Substitutions in an antibody Fv against a translation elongation factor-like protein

The target is a translation elongation factor-like protein from Candidatus Niyogibacteria, possibly a single domain of it. The antibody's site spans several strands, a short helical turn and an acidic loop.

Target sequence: MAKDKPLGKVSHYFDKAMVAVIKLDGGLKVGDEVKFVKGEEEFSQTIDSMQIEHESIKSAKKGQETAVKVNQPAREGTLVYKA

Starting Fv: VH: EVKLVESGEGLVKPGGSLKLSCAASGFTFDLYGMSWVRQTPEKRLDWVAYIRSDGSKKYYADTVKGRFTISRDNARNTLYLQMSSLKSEDTAMYYCTRGSQASWLYGLEVWGTGTTVTVSS VL: DIVMTQSQKFMSTSVGDRVSVTCKASQNIGLYLAWYQQKSGQSPKVVIYSADYRHSGVPDRFTGSGSGTDFTLTISNVQSEDLAEYFCHQLYNYRGTFGGGTKLEIK

Backbone model:
């Protein structure tokens, strides 16, 4: 399990909606497996949906912020890695 | 610093035309959808129009549909509002606004300083 | 359009008091509600988003609550600088409508 450069970082987490906003440093697509890491806490999931401007998208690129539904809390500062 | 600065203020007669501009700086303009919101002399805030970050979709309030055109030039970091067939009820302070690129849950995080349109006979 | 109603147009209070500004939506808008503060001569500024999250730099005496159709902005320990007009705003759809505003006066 390599911890190279993160794919992105969670900039905000809406806990009632379980939606993480990720500022991307690399590409991300629906269907990708990713790992969320903050301190000792980590979990993996497949990205099932992504949104920009309240609209579903299939892929996002470096520099974009995308809203992603998460299965577990991914609070601000959580790093995102490609699995 | 993130900034939005409107220009194009004017006094026009009913039926006239006016074009507003909004210069954006301090952020990557083509990543954000943009809106025009106006404030009437009675201080009511009315949403006017929205344009997606890439310009692919445009939305208008019913009260301006067919008379106003929102547009953007991403190479020049500029948002526009072309107004025609102006009516006295279009008199307002017009604000350029930006929300979050990811989700509308954030609201309108950045507002310009506003520019005044007065429609008077 | 989704109608946003702020039934209180004016409110008067004193420094140190607690006030609540209400906003009602004509249909369920979930959590897609923001509150704006506008001081005289200035542009509106977002203070609360997603019904109950404070925007960066907003004092913790500002609290948002509610979901669905009924929303409240509460200002505890009111300060003189809170003199402003407060607007709610739905972002459930592109047509984002605003409440009529509530002007808070500080005695």

Numbering runs sequentially along each chain. Antibody residues carry the prefix VH or VL, and residues without one belong to the target. All structures and outcomes here are computed, and no affinity has been measured.

In the starting model, CDR-H2 faces Glu53 and Glu55 in the acidic loop. CDR-H3 reaches from that loop across Glu65, Thr66 and Val21 to His12 and Phe14, while VL covers His12, Phe14, Asp15 and Lys16 and also meets His54. Each candidate is made from the best design so far, called the baseline, and compared with it.

The first candidate combines VL S50M and VL Y53D. VL Ser50 rests against Phe14, while VL Tyr53 lies against His12 and Phe14 and hydrogen bonds to Asp15. Predicted affinity is lower, and the starting design remains the baseline. The complex cannot be modelled reliably, so the new contacts are unknown. Replacing a ring with a negative charge near Asp15 is a plausible cause, as is crowding by methionine.

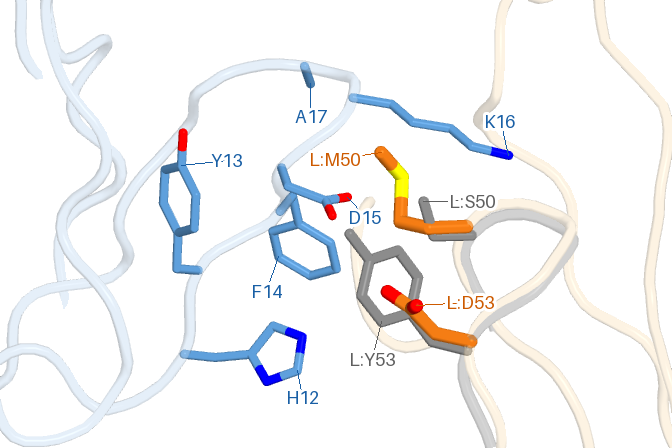
VL Y53D and S50M beside target residues His12 through Ala17, with old side chains gray, new ones orange and target residues blue. Throughout, dashed lines are the polar contacts of just the one model drawn; the discussion ignores those that don't recur across predictions.

VH S103T changes a CDR-H3 serine that only grazes Ala67. Predicted affinity rises, and the substitution is carried forward. Threonine sits against Ala67, and neighboring VH Ala102 gains a backbone hydrogen bond to His54 and contact with Ala67, though it leaves Val21. The added methyl group probably fills a small space and helps seat the loop.

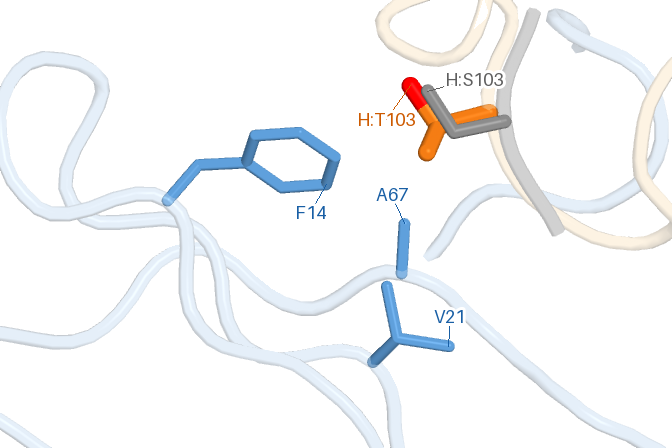
VH S103T with target Phe14, Val21 and Ala67.

The next candidate pairs VH Y59N with VL L91I. VH Tyr59 has no consistent contact with the target, and VL Leu91 just brushes His54. The pair lowers predicted affinity and is dropped. Neither new residue engages the target, and VL Tyr53 loses a hydrogen bond to the Tyr13 backbone. These small shifts do not clearly explain the result.

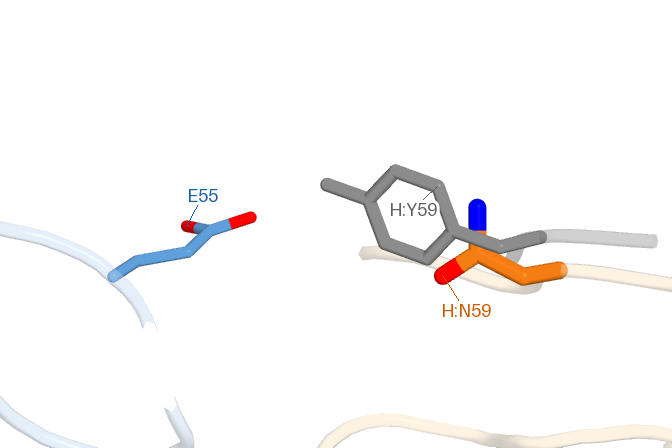
VH Y59N with target Glu55.

VH G33L adds a side chain to a CDR-H1 glycine at the fringe of Glu53. Predicted affinity falls, so glycine stays. Leucine presses against Glu53, which gains a salt bridge to VH Arg52 and loses its hydrogen bond to VH Tyr50. A bulky nonpolar group may crowd this carboxylate and cost more than the new contacts return.

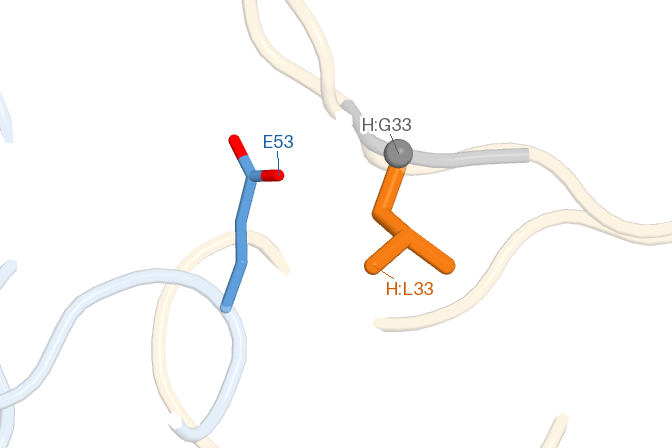
VH G33L with target Glu53.

VL Y53F and VL L91Q come next. Besides covering His12 and Phe14, VL Tyr53 hydrogen bonds to Asp15 and the Tyr13 backbone, while VL Leu91 lightly touches His54. Predicted affinity is higher, and both substitutions join the baseline. Phenylalanine keeps the ring contacts without the hydrogen bonds, and glutamine remains marginal to His54. The ring seems to matter more than its hydroxyl, although either substitution could account for the gain.

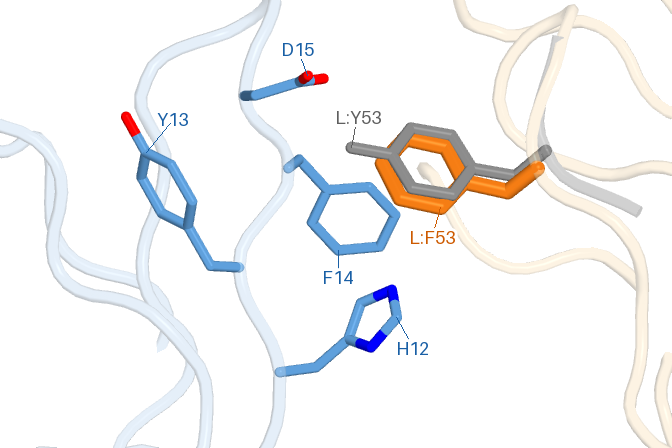
VL Y53F with target His12, Tyr13, Phe14 and Asp15.

VH W104P and VH Y106L together replace aromatic residues in CDR-H3. VH Trp104 lies along Glu53 and His54, and VH Tyr106 spans His12, Phe14 and Val21. Predicted affinity drops sharply, and the candidate is set aside. Proline keeps only His54, leucine no longer reaches Val21, and VH Arg52 loses its hydrogen bonds to the Ile52 and Glu53 backbone. Smaller side chains cover less surface, and proline may also distort the loop.

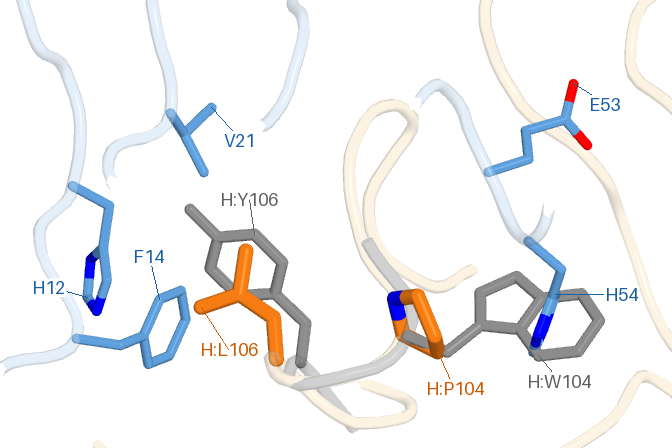
VH Y106L and W104P with target His12, Phe14, Val21, Glu53 and His54.

Another candidate joins VH Y106F to VL S50D. Both original residues touch Phe14, and the tyrosine also meets His12 and Val21. Predicted affinity is much lower, and neither change is kept. The new residues touch the same partners, so lost contacts do not explain the drop. Burying aspartate against a nonpolar ring is a likely cost, but the missing tyrosine hydroxyl cannot be ruled out.

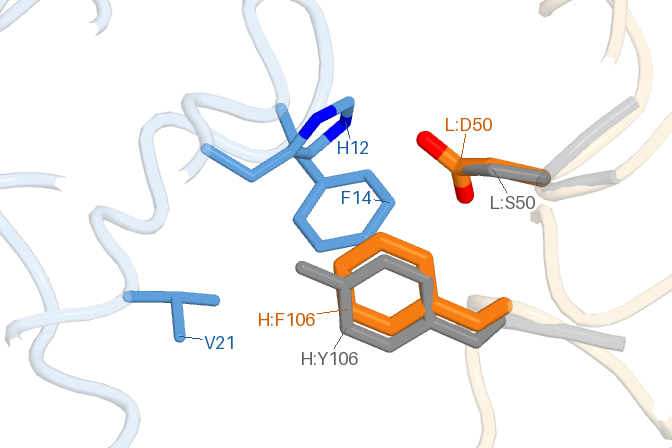
VH Y106F and VL S50D with target His12, Phe14 and Val21.

VL D52L replaces the aspartate that forms a salt bridge with Lys16. The result is a large fall in predicted affinity, and aspartate is retained. Leucine still touches Lys16 but cannot pair with its charge, and farther away VH Arg52 loses a hydrogen bond to the Glu53 backbone. Because this substitution is made alone, it gives good reason to think the charge pair matters.

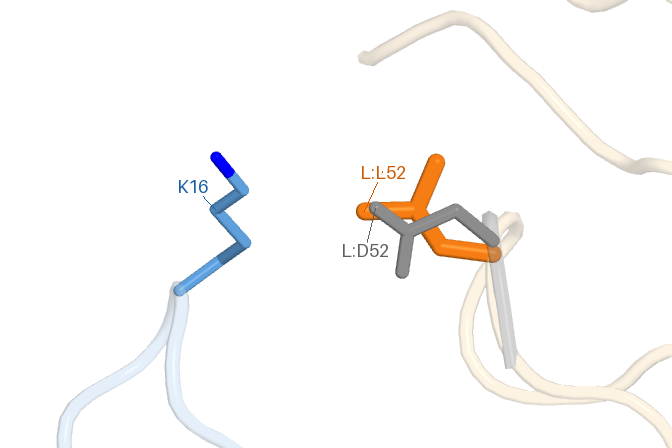
VL D52L with target Lys16.

In CDR-H2, VH S53K is combined with VH K57H. VH Ser53 hydrogen bonds to Glu53 through both backbone and side chain, and VH Lys57 forms a salt bridge with Glu55. Predicted affinity is lower, leaving the baseline unchanged. The new lysine lies against Glu53 and keeps only the backbone bond, while histidine loses hold of Glu55. Placing a positive charge elsewhere along the acidic loop apparently does not replace well-aligned polar contacts.

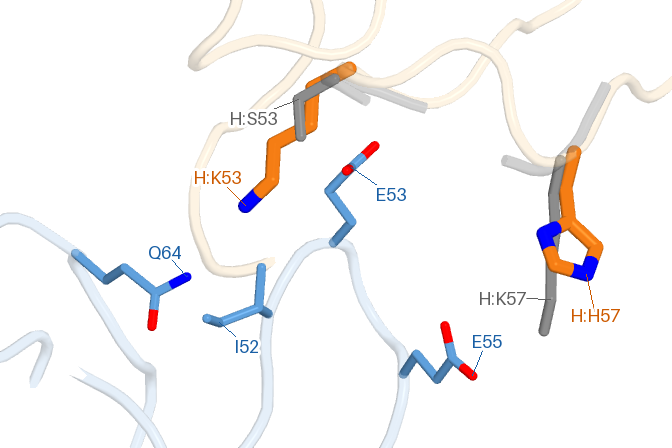
VH S53K and K57H with target Ile52, Glu53, Glu55 and Gln64.

VH T103F enlarges the threonine, which in this baseline nestles against Phe14 and Ala67. Predicted affinity falls steeply, so threonine stays. Phenylalanine instead faces Glu53 and His54, VH Trp104 shifts toward Gln51 and Ala67, and VH Ala102 loses its backbone bond to Glu53. The space that accepts threonine seems too small for a ring, forcing CDR-H3 to rearrange.

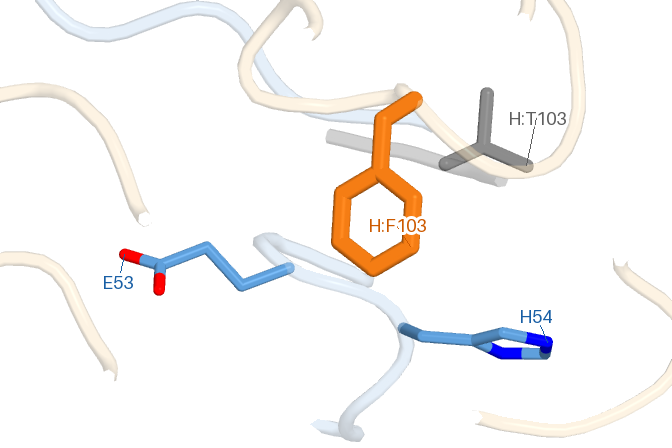
VH T103F with target Glu53 and His54, the old antibody laid onto the new pose.

The next pairing is VH A102I with VL F53Y. VH Ala102 bonds backbone to backbone with Glu53 and His54 and sits against Glu65, Thr66 and Ala67, while VL Phe53 covers His12 and Phe14. Predicted affinity is far lower, and the pair is discarded. No dependable model of the complex emerges. Earlier baselines accommodate VL Tyr53, so the likelier cause is isoleucine overfilling the close quarters around alanine.

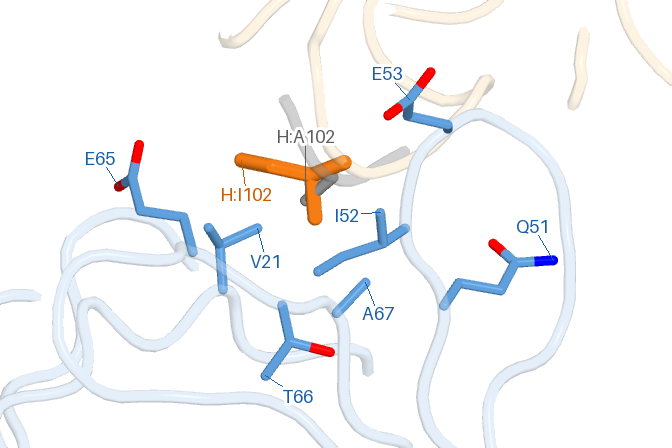
VH A102I with target Val21, Gln51, Ile52, Glu53, Glu65, Thr66 and Ala67.

VH E109Q neutralizes a CDR-H3 glutamate that makes no lasting contact with the target. Predicted affinity goes up, and this candidate becomes the baseline. Glutamine also stays clear of the target, and the only new proximity, between VL Asp52 and Asp15, brings like charges together. The contacts therefore do not explain the gain, though removing a negative charge may ease longer-range repulsion from the acidic parts of the site.

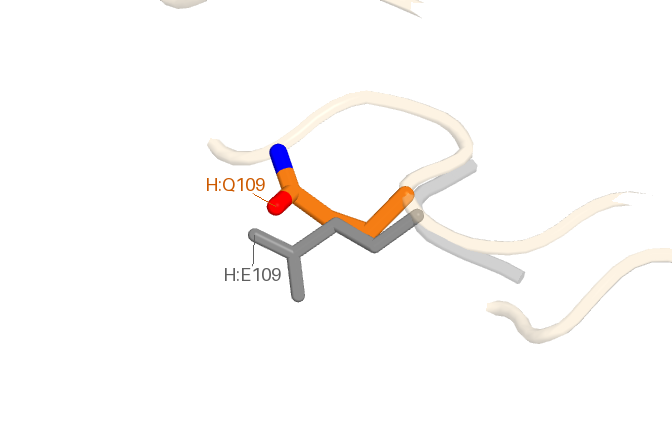
VH E109Q, with no target residue near enough to be drawn.

VL Y94I changes a CDR-L3 tyrosine that does not engage the target. Predicted affinity is essentially unchanged, and the baseline keeps tyrosine. Isoleucine makes no regular contact either. Elsewhere, VH Thr103 slips off Phe14 and VL Asp52 moves away from Asp15, changes that may be minor or may offset each other.

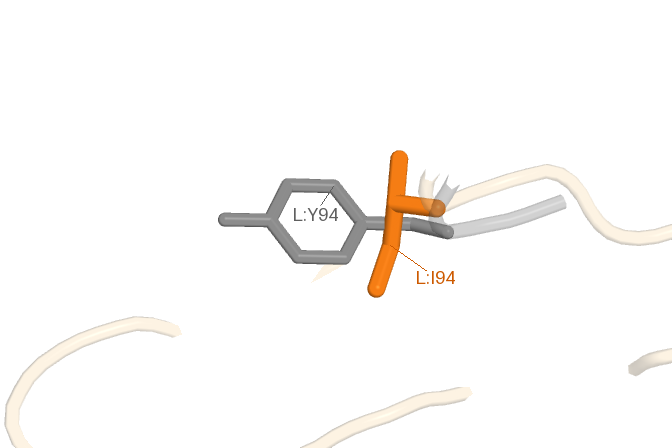
VL Y94I, with no target residue close enough to show.

VH Y50L and VH S100G both alter residues near Glu53. VH Tyr50 hydrogen bonds to it, and VH Ser100 only skims it. Predicted affinity is higher, and both are carried forward. Neither new residue holds a contact with the target, so the gain has no direct explanation. Smaller side chains may give Glu53 or CDR-H3 room to settle, but their separate contributions are unknown.

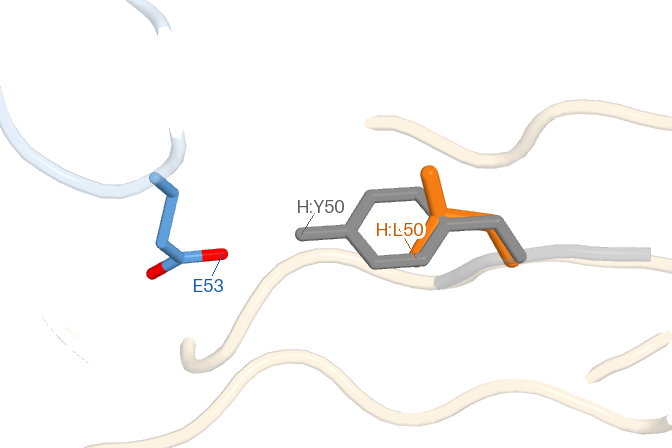
VH Y50L with target Glu53.

VH Y106L is now made alone, replacing the ring that spans His12, Phe14 and Val21. Predicted affinity declines, and tyrosine stays. Leucine touches only Phe14, suggesting that it is too small to cover this patch. The loss is milder than when it accompanies VH W104P, which hints that proline adds its own cost, although the baselines differ.

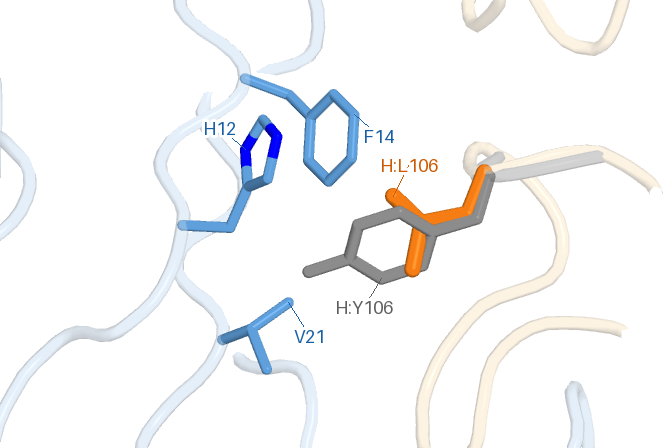
VH Y106L with target His12, Phe14 and Val21.

VH K57L and VL Y32R change the residues that form a salt bridge with Glu55 and lean against His54, respectively. Predicted affinity is much lower, and both are dropped. Each new side chain only grazes its partner. VH Thr103 gains a hydrogen bond to His54, but VL Tyr92 loses its backbone bond to that residue and VH Trp104 leaves Glu53. Giving up both a charge pair and a ring contact probably loosens the hold on the acidic loop.

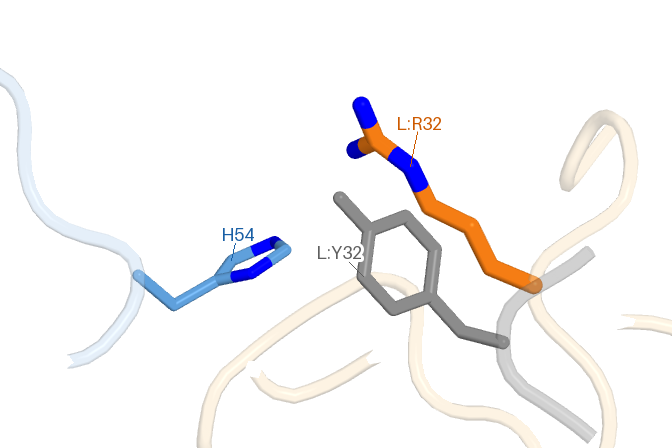
VL Y32R with target His54.

VH Y106S puts a small polar residue in place of the tyrosine over His12, Phe14 and Val21. Predicted affinity is lower, and the baseline stands. Serine scarcely reaches Phe14, and new contacts from VH Gln101 to Glu65 and from VH Leu105 to Val19 do not make up the difference. As with leucine, the likely cost is lost coverage of the patch.

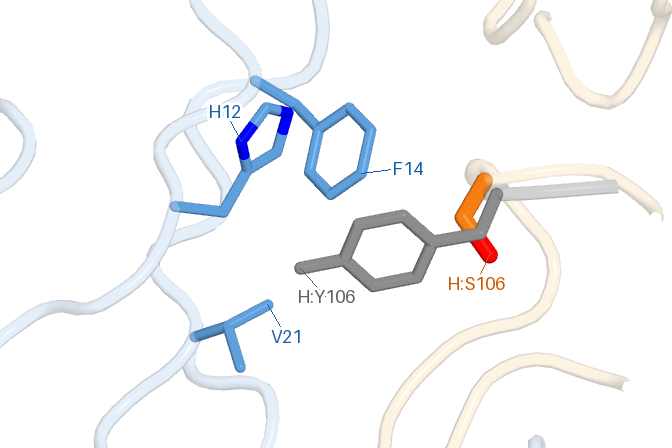
VH Y106S with target His12, Phe14 and Val21.

The best design overall carries VH Y50L, S100G, S103T and E109Q, together with VL Y53F and L91Q. Its predicted affinity is far higher than that of the starting Fv, and its interface is modelled with confidence.

Final Fv: VH: EVKLVESGEGLVKPGGSLKLSCAASGFTFDLYGMSWVRQTPEKRLDWVALIRSDGSKKYYADTVKGRFTISRDNARNTLYLQMSSLKSEDTAMYYCTRGGQATWLYGLQVWGTGTTVTVSS VL: DIVMTQSQKFMSTSVGDRVSVTCKASQNIGLYLAWYQQKSGQSPKVVIYSADFRHSGVPDRFTGSGSGTDFTLTISNVQSEDLAEYFCHQQYNYRGTFGGGTKLEIK

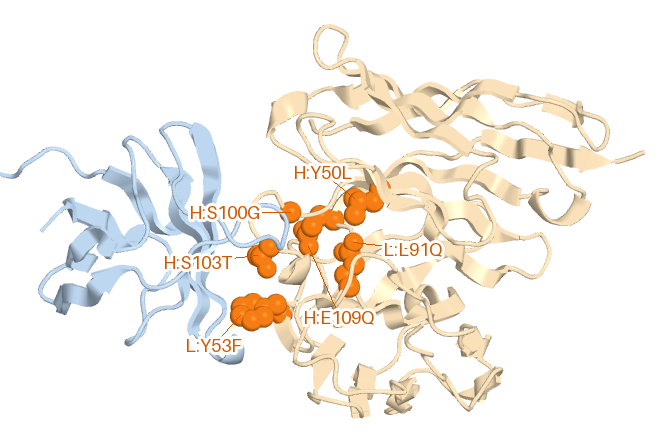
The whole final complex, with the target pale blue, the antibody pale orange and side chains that differ from the start as orange spheres.

Against this target, the predictions favor aromatic cover over His12, Phe14 and Val21, supplied chiefly by VH Tyr106 with VL Tyr49 and VL Phe53, and a negative charge at VL Asp52 facing Lys16. They favor a compact CDR-H3 fit, with VH Gln101 and VH Ala102 bonding to the acidic loop's backbone and VH Thr103 against Phe14 and Ala67. Along that loop, the preferred design keeps positive VH Arg52 and VH Lys57 at Glu55, VH Ser53 at Glu53, and the rings of VH Trp104 and VL Tyr32 at His54, though none of these is varied alone.

The predictions disfavor bulk at VH positions 33 and 103, and probably 102, as well as nonaromatic replacements for VH Tyr106 and loss of the Lys16 salt bridge. Less certainly, they disfavor aspartate beside Phe14 and proline at VH position 104. They leave room to give up the hydrogen bonds of VH Tyr50 and VL Tyr53, and they favor neutral glutamine over glutamate at VH position 109.